Fitting a Minibinder to a Desulfosarcina Response Regulator

A surface that mixes exposed hydrophobic side chains with charged ones poses a double problem: a binder must cover the oily patches while leaving the neighboring charges either paired or in water. The target here, a response regulator transcription factor from Desulfosarcina (possibly a single domain of it), presented such a surface to an 81-residue helical minibinder.

Target sequence: MKSILIVDDDANAREALRRTLERAGYTVLQACDGNEAIEWFNNHHPDLVIMDLFMPEKEGLETIFDLKREHKDIKIIAISGGWKVGSQNYLEAALELGADDYIAKPFNSETLMTTINKALSASVS

Starting binder sequence: SIKEIERRARFPRRLLKKMLRDTKGLDEETIKELRRLIKRAGEIAEAAAEGDESKFAELAAKVIKLLDDIAIVARKVMKVQ

At the start, the binder's first helix lay across target L61 and F65 and formed salt bridges with target E62, D66 and R69. Its third helix ran from target V85, in a loop, past N89, Y90 and A93 to E96 and L97.

All structures and outcomes described here were computed, not measured in an assay. Each variant was made from the working design, the best sequence so far, and its swaps were kept only if predicted binding improved.

1. Consider L67W+M78H, which greatly worsened predicted binding. Binder L67 had rested against target G86, N89 and Y90, whereas tryptophan left G86 and reached L61 and A93. Binder M78 had covered target F65 and L97, but histidine only grazed the area around L97. A bulky ring at 67, lost hydrophobic cover at 78, or both may have been responsible.

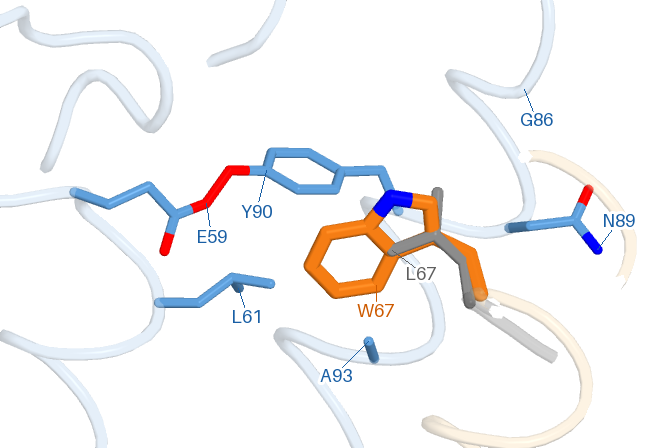
Binder swap L67W near target L61, G86, N89, Y90 and A93, with the old side chain gray, the new one orange and target residues blue. The close-ups each come from a single predicted structure, whose polar contacts are dashed; only those that persist from model to model count as bonds in the text.

2. The affinity prediction for L67E+Q81W was a steep decline from the working design. Glutamate at 67 retained only target Y90, while tryptophan at 81 added target F65 to the existing contact with R69. Binder D68 also lost its hydrogen bond to target N89, and binder R75 its salt bridge to target E96. Placing a charge in a packed position plausibly unsettled the third helix.

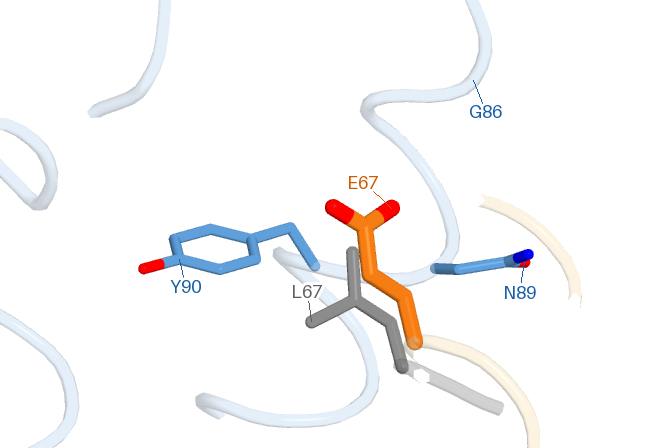
Binder swap L67E beside target G86, N89 and Y90.

3. By the calculation, A71Y+M78A appeared to compromise binding severely. Binder A71 had sat against target A93, and binder M78 against target F65 and L97. The variant could not be placed reliably on the target, so its contacts were unknown. Tyrosine may have crowded a close approach, and alanine may have left a hydrophobic patch bare.

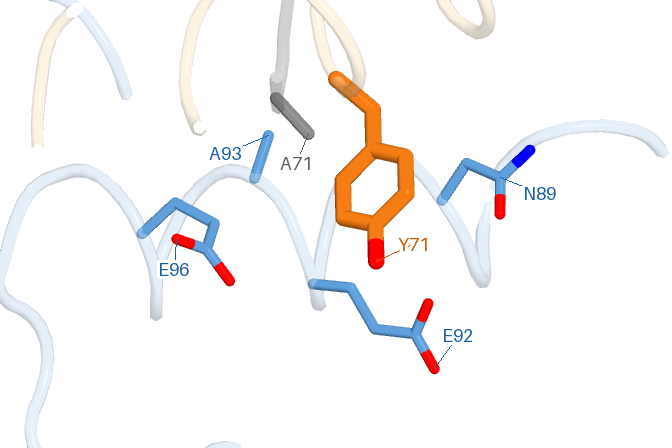
Binder swap A71Y with target N89, E92, A93 and E96.

4. Consider F11L+I64H, which worsened modelled binding. Leucine at 11 kept target E59 but lost P56. At 64, histidine traded isoleucine's packing against target V85 for hydrogen bonds with target N89 and the G86 backbone. The new bonds apparently did not repay the losses, perhaps because polar groups must shed water to form them.

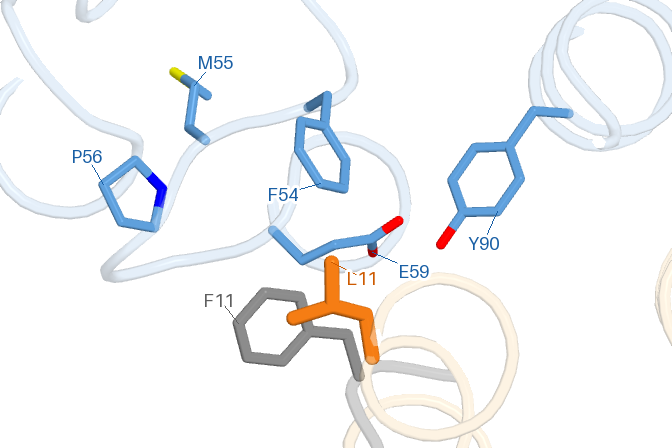
Binder swap F11L near target P56 and E59.

5. For L15F+M19L, predicted affinity fell far below that of the working design. Binder L15 had touched target L61 and F65, and phenylalanine extended this to E62 and L97. Position 19 stayed against target F65. The contacts alone did not explain the decline, although a rigid ring may have fitted this space poorly.

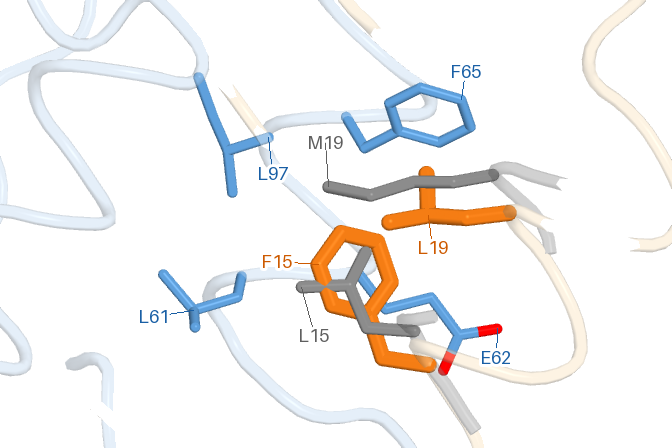
Binder swaps L15F+M19L with target L61, E62, F65 and L97.

6. In the prediction, D68E+M78K appeared to weaken binding. The longer acid at 68 lost the hydrogen bond to target N89, and lysine at 78 gave up methionine's packing against target F65 and L97. Binder A71 also parted from target A93. Every replacement of M78 had now accompanied a decline, suggesting a need for hydrophobic bulk there, though none was tested alone.

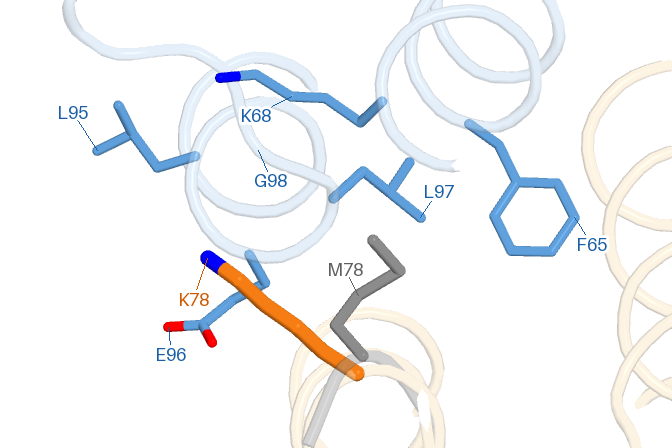
Binder swap M78K near target F65, L95, E96 and L97.

7. Consider R8Q+D22E, which improved predicted binding. Binder R8 had lain against target F54 and Y90. Glutamine instead hydrogen-bonded to the backbone of target V85, and its own backbone bonded to target Y90. Glutamate at 22 kept the salt bridge to target R69 and added packing against it, despite approaching the like charge of target D66. Either swap could have supplied the gain, and both entered the working design.

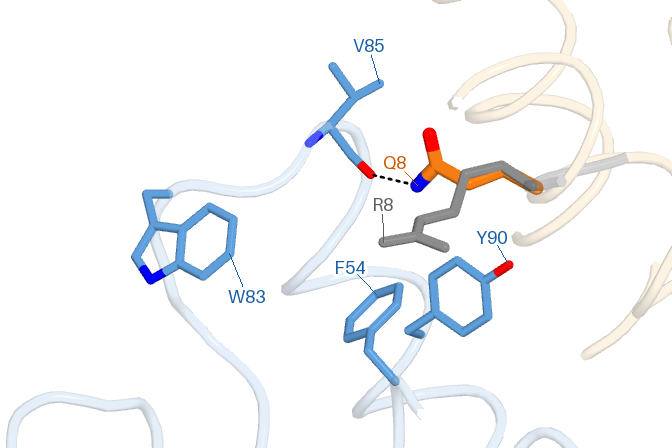
Binder swap R8Q among target F54, W83, V85 and Y90.

8. The computed affinity of L15S+A71M showed a large decline. No dependable bound arrangement emerged. Serine would offer little to target L61 and F65, which binder L15 had covered, and methionine might not fit where binder A71 had met target A93.

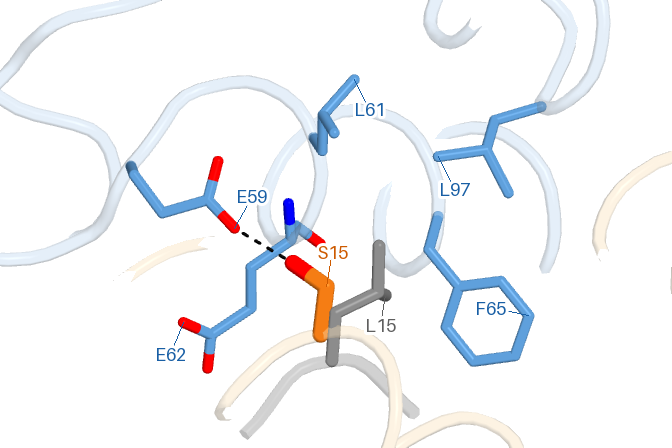
Binder swap L15S with target L61, E62, F65 and L97.

9. As modelled, L15P+K18R appeared to impair binding greatly. Arginine at 18 preserved lysine's salt bridges to target E62 and D66, whereas proline at 15 touched target L61 and E62 but lost F65. Proline was the likelier cause, since it lacks the backbone amide hydrogen that a regular helix uses.

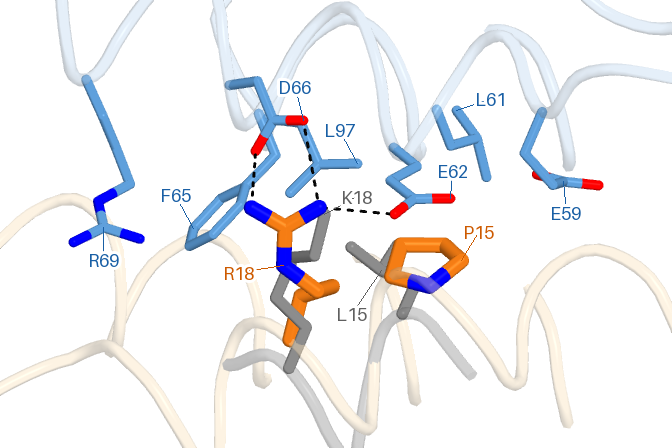
Binder swaps L15P+K18R near target L61, E62, F65, D66 and R69.

10. Consider P12F+M19Q, which made predicted binding much worse. Binder P12 had scarcely reached target E59 and Y90, and phenylalanine settled against Y90. Glutamine at 19 still met target F65, as methionine had. No lost contact accounted for the result, but a polar amide against F65 or an oversized ring at 12 could have been costly.

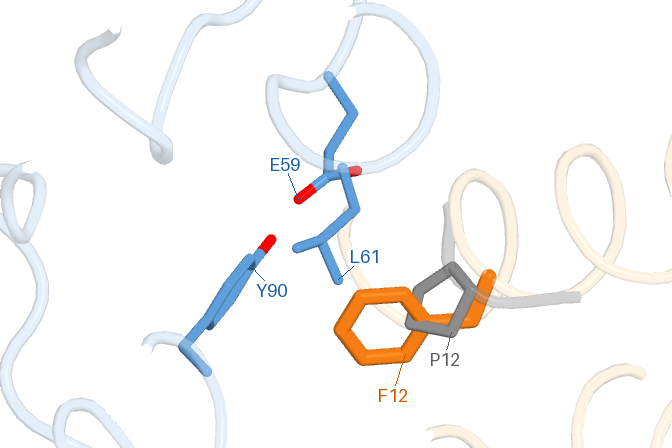
Binder swap P12F beside target E59, L61 and Y90.

11. The affinity prediction for L15F+E22W was a decline from the working design. Phenylalanine at 15 again added target E62 and L97 to its contacts, while tryptophan at 22 forfeited the salt bridge to target R69 and hardly touched it. The lost charge pair offered one explanation, and a second decline involving L15F cast further suspicion on the ring.

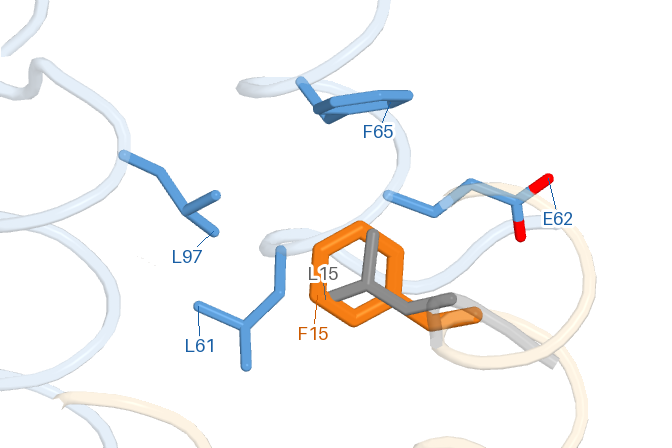
Binder swap L15F among target L61, E62, F65 and L97.

12. By the calculation, P12A+F56V appeared to be neutral. In the working design, binder P12 only skimmed target E59 and Y90, and binder F56 only skimmed target V85. Neither replacement held a consistent contact, so there had probably been little to lose.

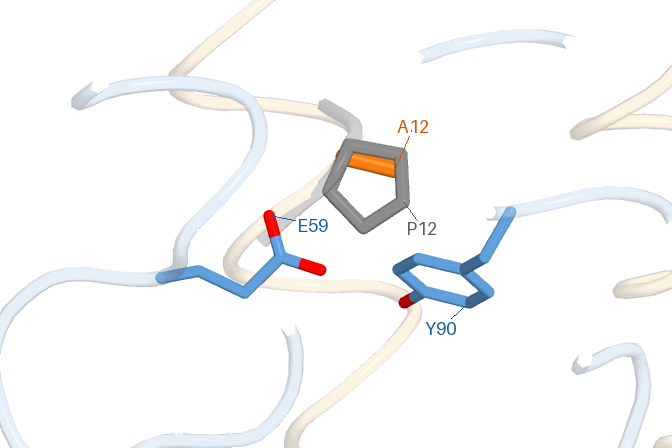
Binder swap P12A with target E59 and Y90.

13. Consider L15M+L67V, which left predicted binding about the same. Methionine at 15 reached target L61, E62, F65 and L97, just as phenylalanine had, which suggested that shape and flexibility mattered more than reach. Valine at 67 maintained leucine's packing against target N89 and Y90. Both positions apparently tolerated another nonaromatic hydrophobic side chain.

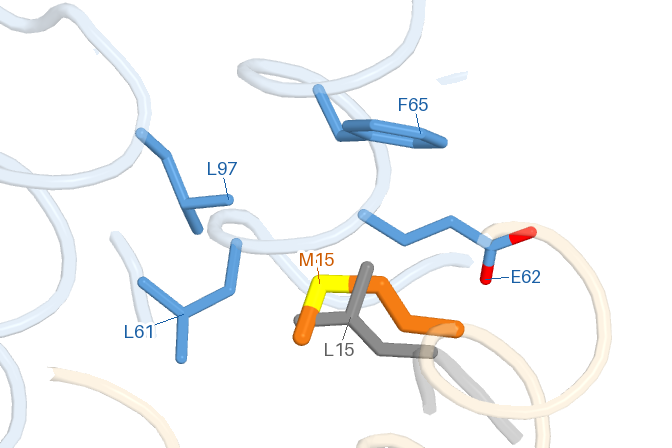
Binder swap L15M among target L61, E62, F65 and L97.

14. For R7K+M19I, computed affinity showed no real departure from the working design. Binder R7 had only brushed target P56, and lysine made no lasting contact. Isoleucine at 19 preserved the packing against target F65, so methionine itself seemed dispensable there.

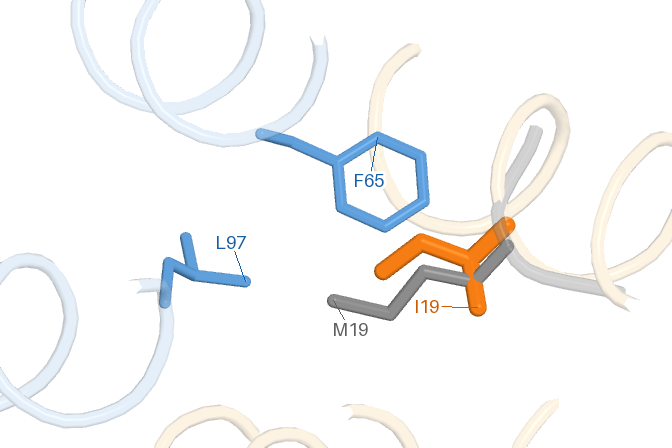
Binder swap M19I beside target F65 and L97.

15. In the prediction, P12R+D68Y appeared to compromise binding. Arginine at 12 turned a marginal contact with target E59 into a salt bridge, but tyrosine at 68 lost the hydrogen bond to target N89. Binder Q8 also lost its bond to the target V85 backbone, and binder F11 left target P56. These losses may together have outweighed the new charge pair.

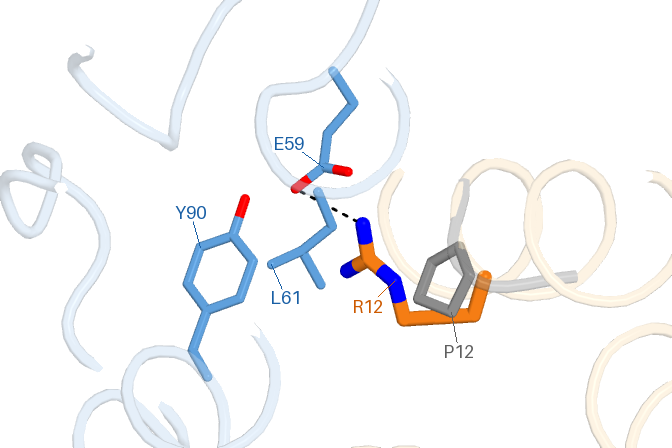
Binder swap P12R near target E59, L61 and Y90.

16. Consider F11D+P12L, which improved modelled binding. Aspartate at 11 lost target P56 and stayed against target E59, hardly an obvious advantage for an acid. Leucine at 12 packed against target Y90, which proline had only grazed. Binder Q8 gained a hydrogen bond to that tyrosine, and binder V63 reached target V85. Leucine may have improved both the packing and the helix, although its effect was not isolated. Both swaps joined the working design.

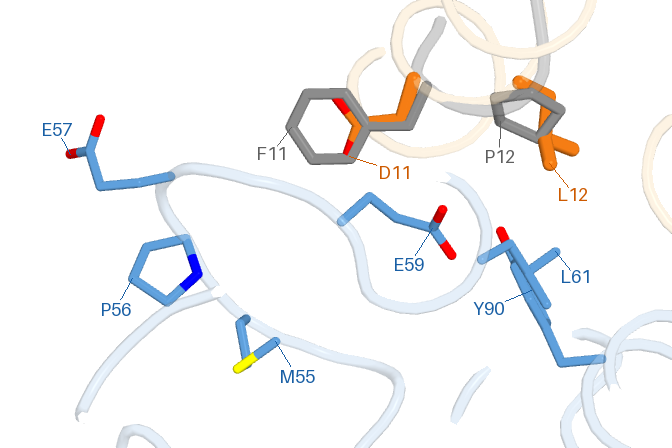
Binder swaps F11D+P12L with target P56, E59, L61 and Y90.

17. The predicted affinity of K32R+A60S was about level with that of the working design. Position 32, on the binder's second helix, had no regular contact with the target before or after. Serine at 60 met target V85 as alanine had, so the added hydroxyl seemed to be tolerated.

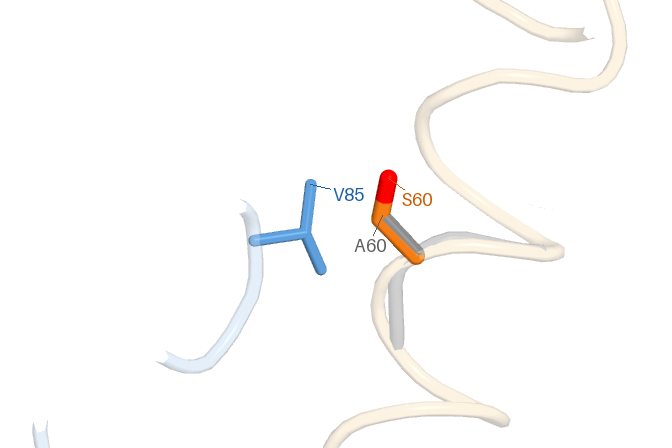
Binder swap A60S beside target V85.

18. As computed, D68Q+R75K appeared to be neutral for binding. Glutamine at 68 lost the hydrogen bond to target N89, and lysine at 75 stayed against target E96 without arginine's salt bridge. Neither polar link therefore seemed essential, and their loss alone was unlikely to explain the earlier declines.

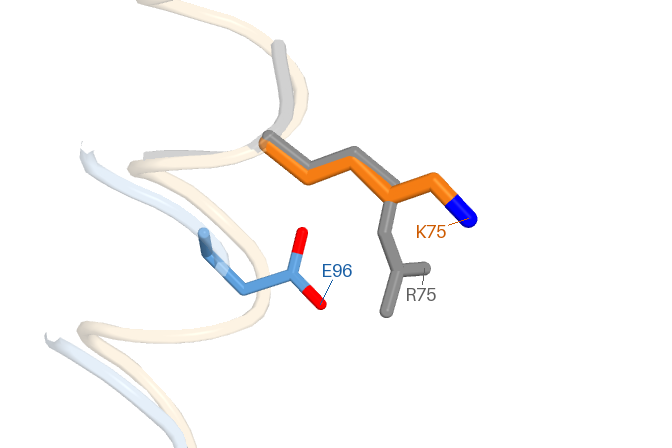
Binder swap R75K beside target E96.

The best design carried R8Q+F11D+P12L+D22E. It was predicted to bind far better than the starting design, and its interface was modelled with confidence.

Final binder sequence: SIKEIERQARDLRRLLKKMLRETKGLDEETIKELRRLIKRAGEIAEAAAEGDESKFAELAAKVIKLLDDIAIVARKVMKVQ

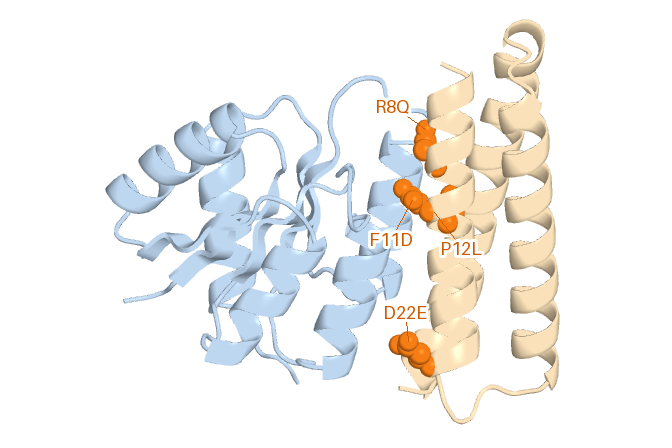
The whole final complex, with the target pale blue, the binder pale orange and the side chains that differ from the start as orange spheres.

For this target, the predictions favored a closely fitted hydrophobic center over target L61, F65 and L97: leucine or methionine at binder position 15, methionine or isoleucine at 19, and methionine at 78. Around target Y90 and A93, they favored leucine at binder position 12, leucine or valine at 67, and a small alanine at 71.

Around that center, they favored binder Q8, hydrogen-bonded to target V85 and Y90, and binder E22, paired with target R69. Positive side chains at binder positions 14 and 18 faced the acidic patch of target E62 and D66, though their charges were never removed to test them. Aspartate at binder position 11 arrived with leucine at 12 and had no clear role of its own. Binder positions 7, 32, 56, 60, 68 and 75 tolerated modest changes.

The predictions disfavored variants with aromatic rings at binder positions 15, 22 or 67, larger residues at 71, proline or serine at 15, polar or charged replacements at 19, 67 or 78, or alanine at 78. Because the swaps always came in pairs, each of these preferences remained an inference, but together they pointed to the fit of a side chain as a better guide than how much of the target it touched.